# Substitutions in a minibinder against a TetR family regulator

The target is a TetR family transcriptional regulator from Actinomycetes.

Target sequence: MDAPVARNADPGRRDRIIDAALHVIATQGVAGTSHRKVAAVAGVPLGSMTYHFNGMKELLHEAFSRFAERSADQFDARMRSAHTRSEALDAVMESIVVEHSQADTVVTYELYTLAARDHAYRQVTEGWMARSRASLERHFDPRTARLLDALIEGLNIHRALDREPAGEDDIIEAIARIVRV

Starting binder: MTLKEGDELLEFLERYAERKGGDTTVVERVKAYLEEQEGEKIKKGLRTKKSRRIFARLMRKFRAAIARLARRRR

Here is the predicted structure of the unmutated complex.
């Protein structure tokens, strides 16, 4: 069941465990996450958990780091695909209005809660913010990039939680006011 | 503000307005806001003749875009 040969024969196992952890966090929160639940979702023996990770703290940190890296990669790809400032503004608008899954929203807020109280997770969120701003800086000066980054995050939160989120006209005007010259 | 940056903003706004059937509301709101901000900078003595000319050219482009959108809406 927990044979060493299975570890060598399944090189994606660590990645599957990380993805399973993100799934469990998304459905049950950090408080509801256990090695047993993650192993069950990943389809791996429970012993694989202790082989690949030094406790729950390491697993959670790796899972949230992976989540933040994937999110930053997606945003950067969107910014790299924009070849003009006008197209970058389109990408900013898209980043605000695209429906985010409930799962991603939960994982994000769980990470933010940890980061508010724990330096290891604060480093994850600091790195994520730095990457987001660097992506925006492909097209905007640093001051504008910081404001757009804050706008995107704030409106994503409002669109997820606000009973009366801003309409598209208001979002477009907010973008325009930030990037005015 | 460079004229190129203003052109890019107007291009973005015009594409949005086109997706909304030529509705000029947001383009007009942004134009009015930019005019208000320019007026405040002029009152504070923060504008050169060159920057005022660049702004005037941008506002002519905004007016032309609004006219184009209004014609297409019909």
């Amino acid at each position: 069941m927990d044979a060493p040969v299975a570890r060598n024969a399944d090189p994606g196992r660590r990645d599957r465990i990380i993805d399973a952890a993100l799934h469990v966090i998304a459905t049950q929160g950090v408080a509801g996450t256990s090695h047993r639940k993650v192993a069950a979702v990943a389809g791996v023996p429970l012993g694989s958990m202790t082989y690949h990770f030094n406790g729950m703290k390491e697993l959670l940190h790796e899972a949230f780091s992976r989540f933040a890296e994937r999110s930053a990669d997606q945003f950067d790809a969107r910014m790299r695909s924009a070849h003009t400032r006008s197209e970058a503004l389109d990408a900013v608008m898209e980043s605000i209005v695209v429906e985010h899954s409930q799962a991603d929203t939960v994982v994000t807020y769980e990470l933010y809660t940890l980061a508010a109280r724990d330096h290891a997770y604060r480093q994850v969120t600091e790195g994520w913010m730095a990457r987001s701003r660097a992506s925006l800086e492909r097209h905007f000066d640093p001051r504008t990039a910081r404001l757009l980054d804050a706008l995107i995050e704030g409106l994503n939160i409002h669109r997820a939680l606000d009973r009366e989120p801003a309409g598209e006209d208001d979002i477009i005007e907010a973008i325009a006011r930030i990037v005015r010259v | 503000m460079t004229l190129k940056e203003g052109d890019e903003l107007l291009e973005f706004l015009e594409r949005y307005a086109e997706r909304k059937g030529g509705d000029t509301t947001v383009v007009e709101r942004v134009k009015a806001y930019l005019e208000e901000q320019e007026g405040e900078k002029i009152k504070k003595g923060l504008r050169t003749k060159k920057s005022r000319r660049i702004f005037a050219r941008l506002m002519r482009k905004f007016r032309a875009a609004i006219a184009r959108l209004a014609r297409r809406r019909r």

Every structure and outcome here was computed, and no binding was measured.

## Helix 2 and the target's C-terminal end

The first mutant, K41E, reversed a charge in binder helix 2, where Lys41 lay near the target's positively charged Arg180. Predicted affinity was essentially unchanged, so the starting design remained the incumbent, the best design so far. Glu41 found no steady partner, although binder Gln37 gained a hydrogen bond to Arg180. The original repulsion apparently cost little.

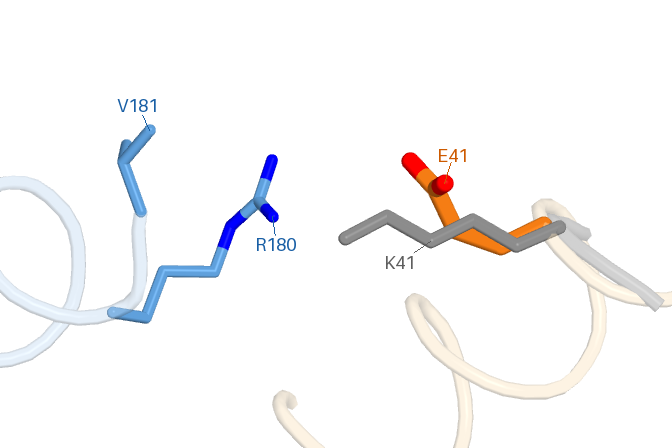
K41E near target Arg180 and Val181, with the old side chain gray, the new one orange and target residues blue. These views use one predicted model apiece and draw its polar contacts as dashes; the text counts only contacts that most of the models share.

V30Y/Y33H/L34I altered the same helix. Val30 had packed against target Glu173 and Ala176, Tyr33 against Arg177, and both Tyr33 and Leu34 against Arg180, to which Tyr33 also hydrogen-bonded. The modelled interaction became much weaker. Tyr30 reached Arg177 and Arg180 and bonded to the Ala176 backbone, but left Glu173. His33 kept only Arg177, while Ile34 still touched Arg180. The bulky tyrosine may have disturbed the fit, but its effect was not isolated.

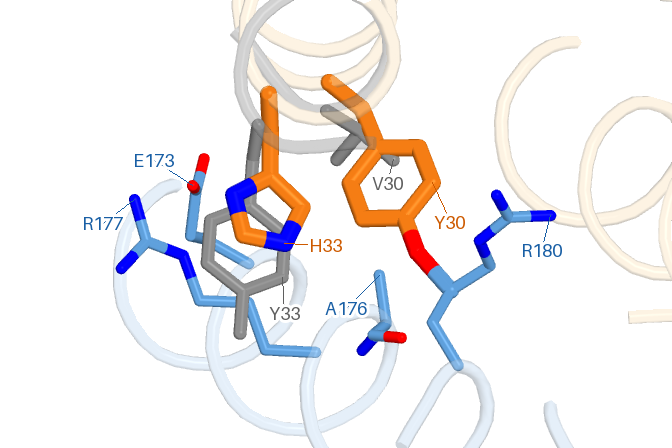
V30Y and Y33H with target Glu173, Ala176, Arg177 and Arg180.

## Helix 1 and its neighbors on helix 2

F12M replaced a helix 1 ring that nestled among target Leu89, Asp90, Met93, Ile172 and Ile175. This mutant was expected to be a far weaker binder. Met12 retained the backbone hydrogen bond to target Ser86, but its packing shrank to Leu89 and Ile172. A flexible, narrow side chain probably could not fill this largely hydrophobic site as phenylalanine did.

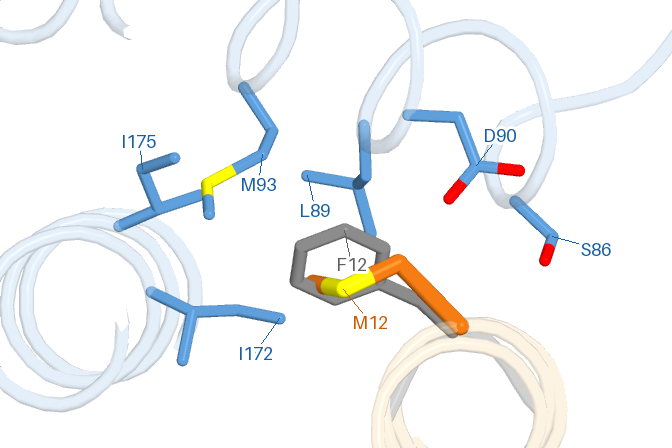
F12M with target Ser86, Leu89, Asp90, Met93, Ile172 and Ile175.

In E8R/R15M/Y33L, Tyr33 changed along with two helix 1 residues. Glu8 had rested against target Arg85 and Ser86, bonding to the Ser86 backbone, while Arg15 had hydrogen-bonded to Ser86 and formed a salt bridge with target Asp90. The modelled interface deteriorated sharply, and no reliable binding arrangement emerged. Arg8 could have repelled Arg85, and neither methionine nor leucine could supply the old polar side-chain bonds.

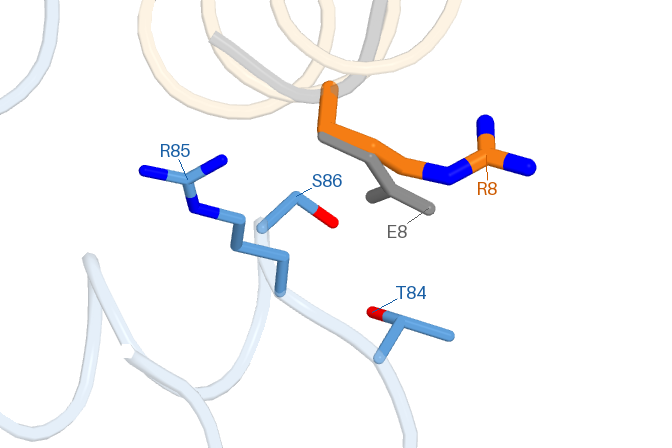
E8R beside target Thr84, Arg85 and Ser86.

E8R/V26S/V30L combined the same reversal with helix 2 substitutions at Val26, which touched target Asp169 and Ile172, and Val30, which touched Glu173 and Ala176. It was far inferior by the score, and its placement was uncertain. Besides possible repulsion at position 8, serine offered less nonpolar surface and leucine needed more room.

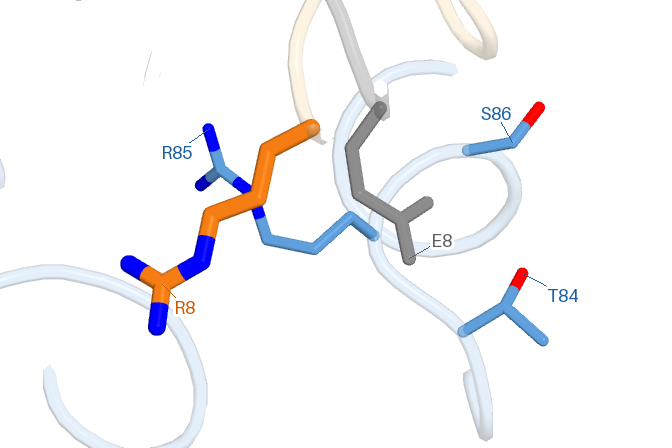
E8R, from E8R/V26S/V30L, with target Thr84, Arg85 and Ser86.

Y16Q removed a helix 1 ring that lay against target Glu168, Asp169 and Ile172 and hydrogen-bonded to Asp169. Predicted affinity held about level, and the incumbent stayed. Gln16 kept Ile172 and bonded to target Asp90. Binder Lys20 switched its salt bridge from Glu168 to Asp169, while binder Arg19 took up Glu168. These new pairings may have compensated for the ring.

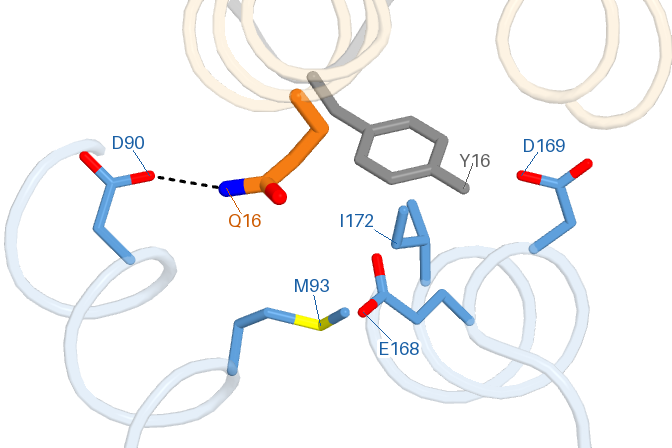
Y16Q among target Asp90, Met93, Glu168, Asp169 and Ile172.

T2Y/E8K/R47Q changed Glu8, the partner of target Arg85 and Ser86, together with Thr2 in helix 1 and Arg47 in a loop, neither of which had steady target contacts. Predicted affinity fell steeply, with no dependable pose. Every mutant with a positive residue at position 8 fared this way, which suggested repulsion from Arg85, although each carried other substitutions.

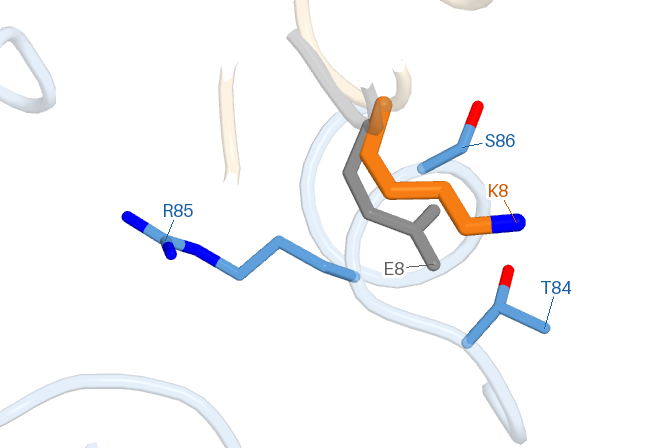
E8K next to target Thr84, Arg85 and Ser86.

E5H/E11D/R29Y replaced binder Glu5, Glu11 and Arg29, which touched target Arg85, Ser86 and Glu173, respectively. The result was expected to bind much more weakly and could not be positioned with confidence. Losing a negative charge beside Arg85 and a positive one beside Glu173 plausibly eroded the charge complementarity.

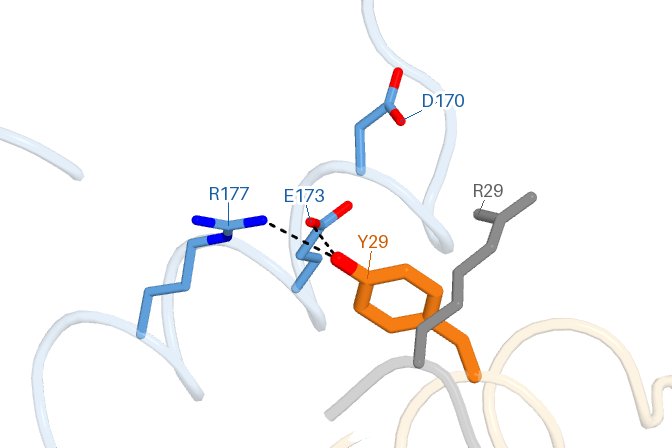
R29Y near target Asp170, Glu173 and Arg177.

L9F/E11Y/F12L reworked the middle of helix 1, where Leu9 met target Ala176, Glu11 met Ser86, and Phe12 occupied the site around Leu89 and Ile172. The modelled interaction weakened greatly, leaving no trustworthy pose. Losing the Phe12 ring might have sufficed, given F12M, but the larger residues at positions 9 and 11 could also have contributed.

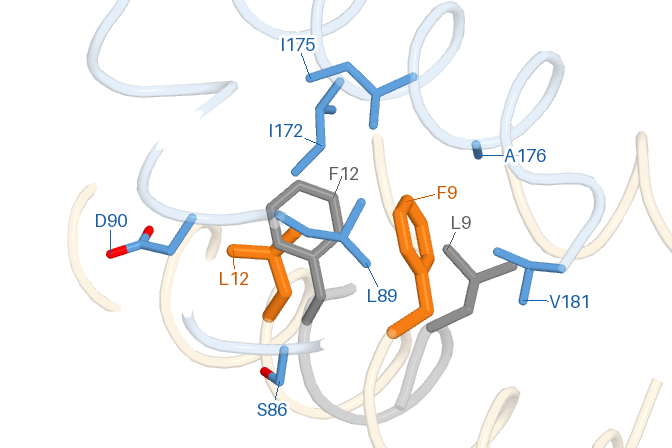
F12L and L9F with target Ser86, Leu89, Asp90, Ile172, Ile175, Ala176 and Val181.

L9V shortened the binder side chain facing target Ala176. Predicted affinity decreased sharply. Val9 still touched Ala176, but binder Glu5 left target Arg85, and binder Glu8 lost Ser86 while gaining a salt bridge with Arg85. Leucine's shape may have helped seat this end of the helix, a role that the shorter, β-branched valine could not fill.

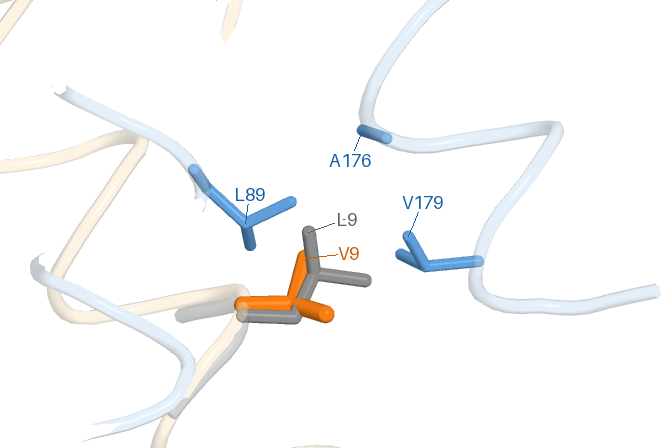
L9V with target Leu89, Ala176 and Val179.

## Tyrosines and polar edges

Y33Q isolated the helix 2 tyrosine that packed against target Arg177 and Arg180 and hydrogen-bonded to the latter. The mutant was inferior by the score. Gln33 bonded to target Glu173 and Arg180 but lost the arginine packing, and binder Arg29 and Val30 no longer packed against Glu173. Hydrogen bonds seemed an inadequate replacement for the broad tyrosine ring.

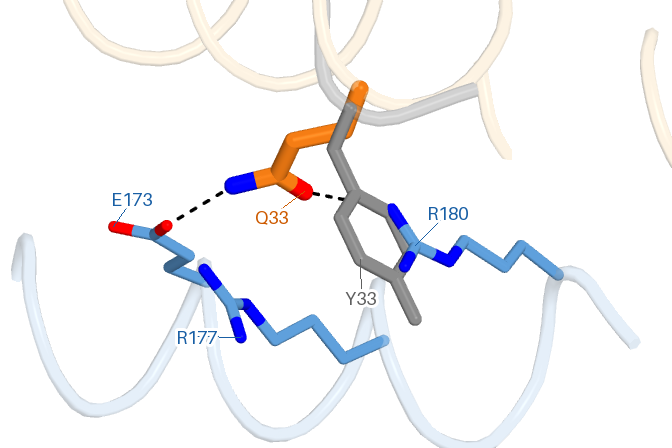
Y33Q with target Glu173, Arg177 and Arg180.

E5R/Y16F/V30L changed Glu5 beside target Arg85, Tyr16 at Asp169 and its neighbors, and Val30 against Glu173 and Ala176. The modelled interface deteriorated severely, and no convincing pose was found. Arg5 might have repelled Arg85, Phe16 lacked the bonding hydroxyl, and Leu30 added bulk. Because Y16Q had been tolerated, position 16 was not an obvious culprit.

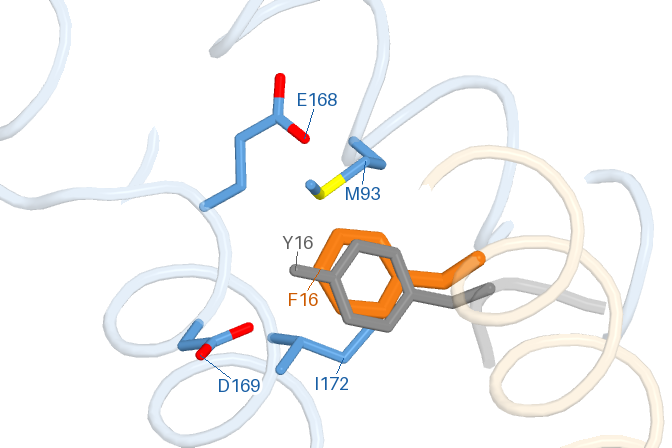
Y16F with target Met93, Glu168, Asp169 and Ile172.

E11A trimmed a helix 1 residue that leaned on target Ser86. The modelled interaction was about as strong as before, and the starting design remained the incumbent. Ala11 only grazed Ser86, suggesting that this contact contributed little.

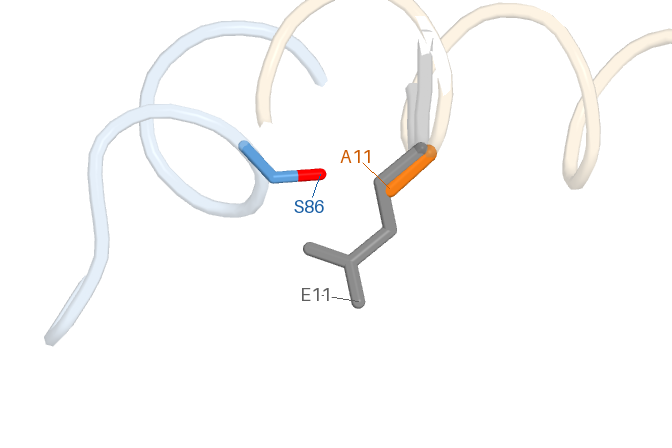
E11A beside target Ser86.

## The binder's N-terminus and positions off the interface

M1Q replaced the binder's N-terminal methionine, which packed against target Val181. Predicted affinity increased, and this mutant became the incumbent. Gln1 had no steady target contact, but binder Leu9 gained target Val179, and binder Lys41 no longer lay near Arg180. Releasing the terminus may have allowed a better fit nearby.

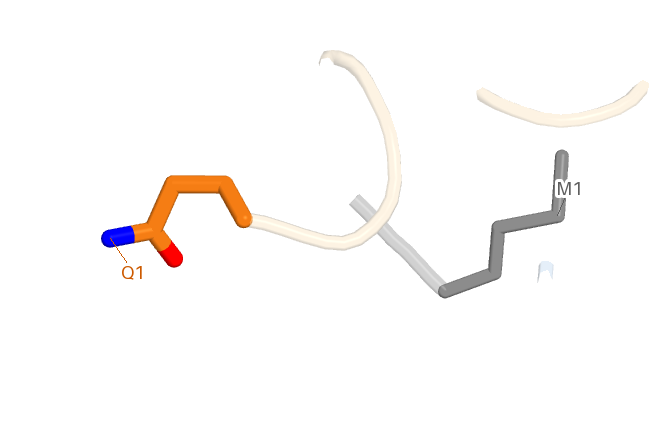
M1Q, with the old binder laid onto the new pose and no target residue close enough to draw.

E5D/E14V/I54D was built on M1Q. In that incumbent, Glu5 packed against target Arg85 and formed a salt bridge with Arg180, whereas Glu14 in helix 1 and Ile54 in helix 3 had no steady target partners. The modelled interaction got stronger, and the substitutions were carried forward. Asp5 kept its packing and moved the salt bridge to Arg85, while Val14 and Asp54 stayed off the interface. The shorter acid may have suited Arg85, but no mutant separated its effect from the others.

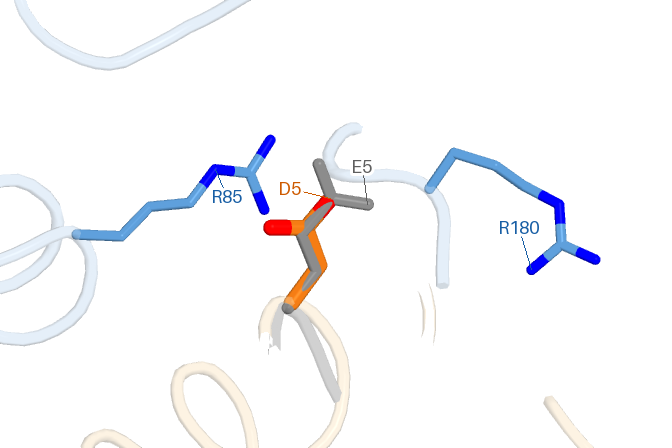
E5D with target Arg85 and Arg180.

K61Q removed a positive charge from binder helix 3, at a residue with no steady target contact. Against the new incumbent it was expected to be a much weaker binder, and it had no reliable pose. The contacts did not explain this result.

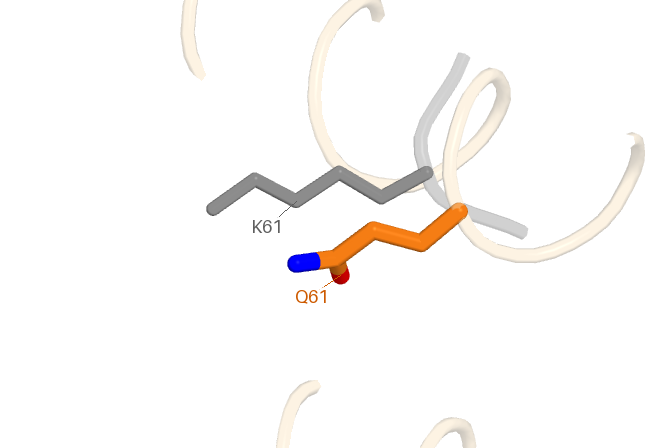
K61Q, with the mutant laid onto the earlier design's pose and no target residue close enough to draw.

R47T changed a binder loop residue that likewise lacked a steady target partner. It was comparable by the score and was not kept. Thr47 also stayed clear of the target, and binder Leu34 lost its contact with target Val181 at little apparent cost.

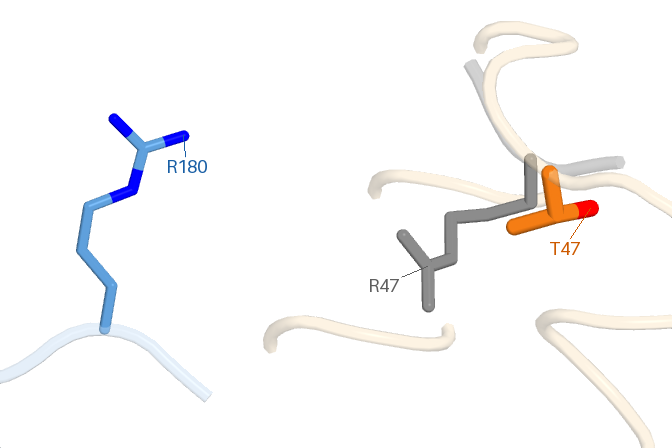
R47T with target Arg180.

## What the target wants from a binder

The best design overall was M1Q/E5D/E14V/I54D, which had a confidently modelled interface and higher predicted affinity than the start.

Final binder: QTLKDGDELLEFLVRYAERKGGDTTVVERVKAYLEEQEGEKIKKGLRTKKSRRDFARLMRKFRAAIARLARRRR

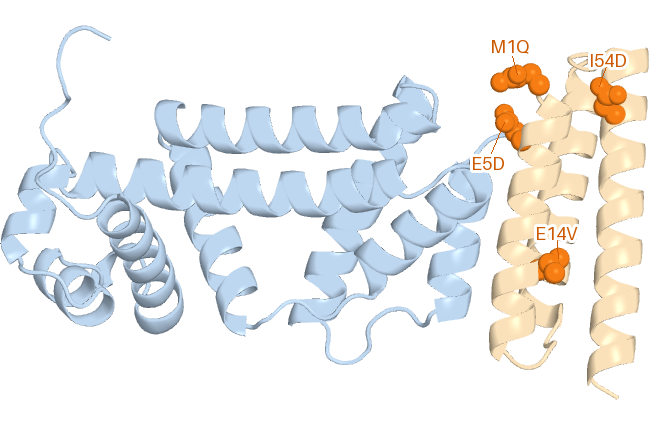
The final complex, with the target pale blue, the binder pale orange and side chains that differ from the start as orange spheres.

The predictions favored a hydrophobic center on binder helix 1: Phe12 against target Leu89, Met93, Ile172 and Ile175, and Leu9 against Ala176, Val179 and Val181. On helix 2 they favored Tyr33 against target Arg177. Compact valines at positions 26 and 30 also persisted, although they were only changed in combinations.

Around this center, the preferred design matched the target's charges. Binder Asp5 and Glu8 faced Arg85, Arg15 paired with Asp90, Lys20 with Glu168, and Arg29 with Asp170 and Glu173. Evidence for the individual pairs was indirect. Binder positions 11, 16, 41 and 47 each tolerated a substitution, and glutamine was preferred to methionine at position 1.

The predictions argued most directly against F12M, L9V, Y33Q and, for unexplained reasons, K61Q. With less certainty, they also discouraged positive charge at binder positions 5 and 8 and extra bulk at position 30.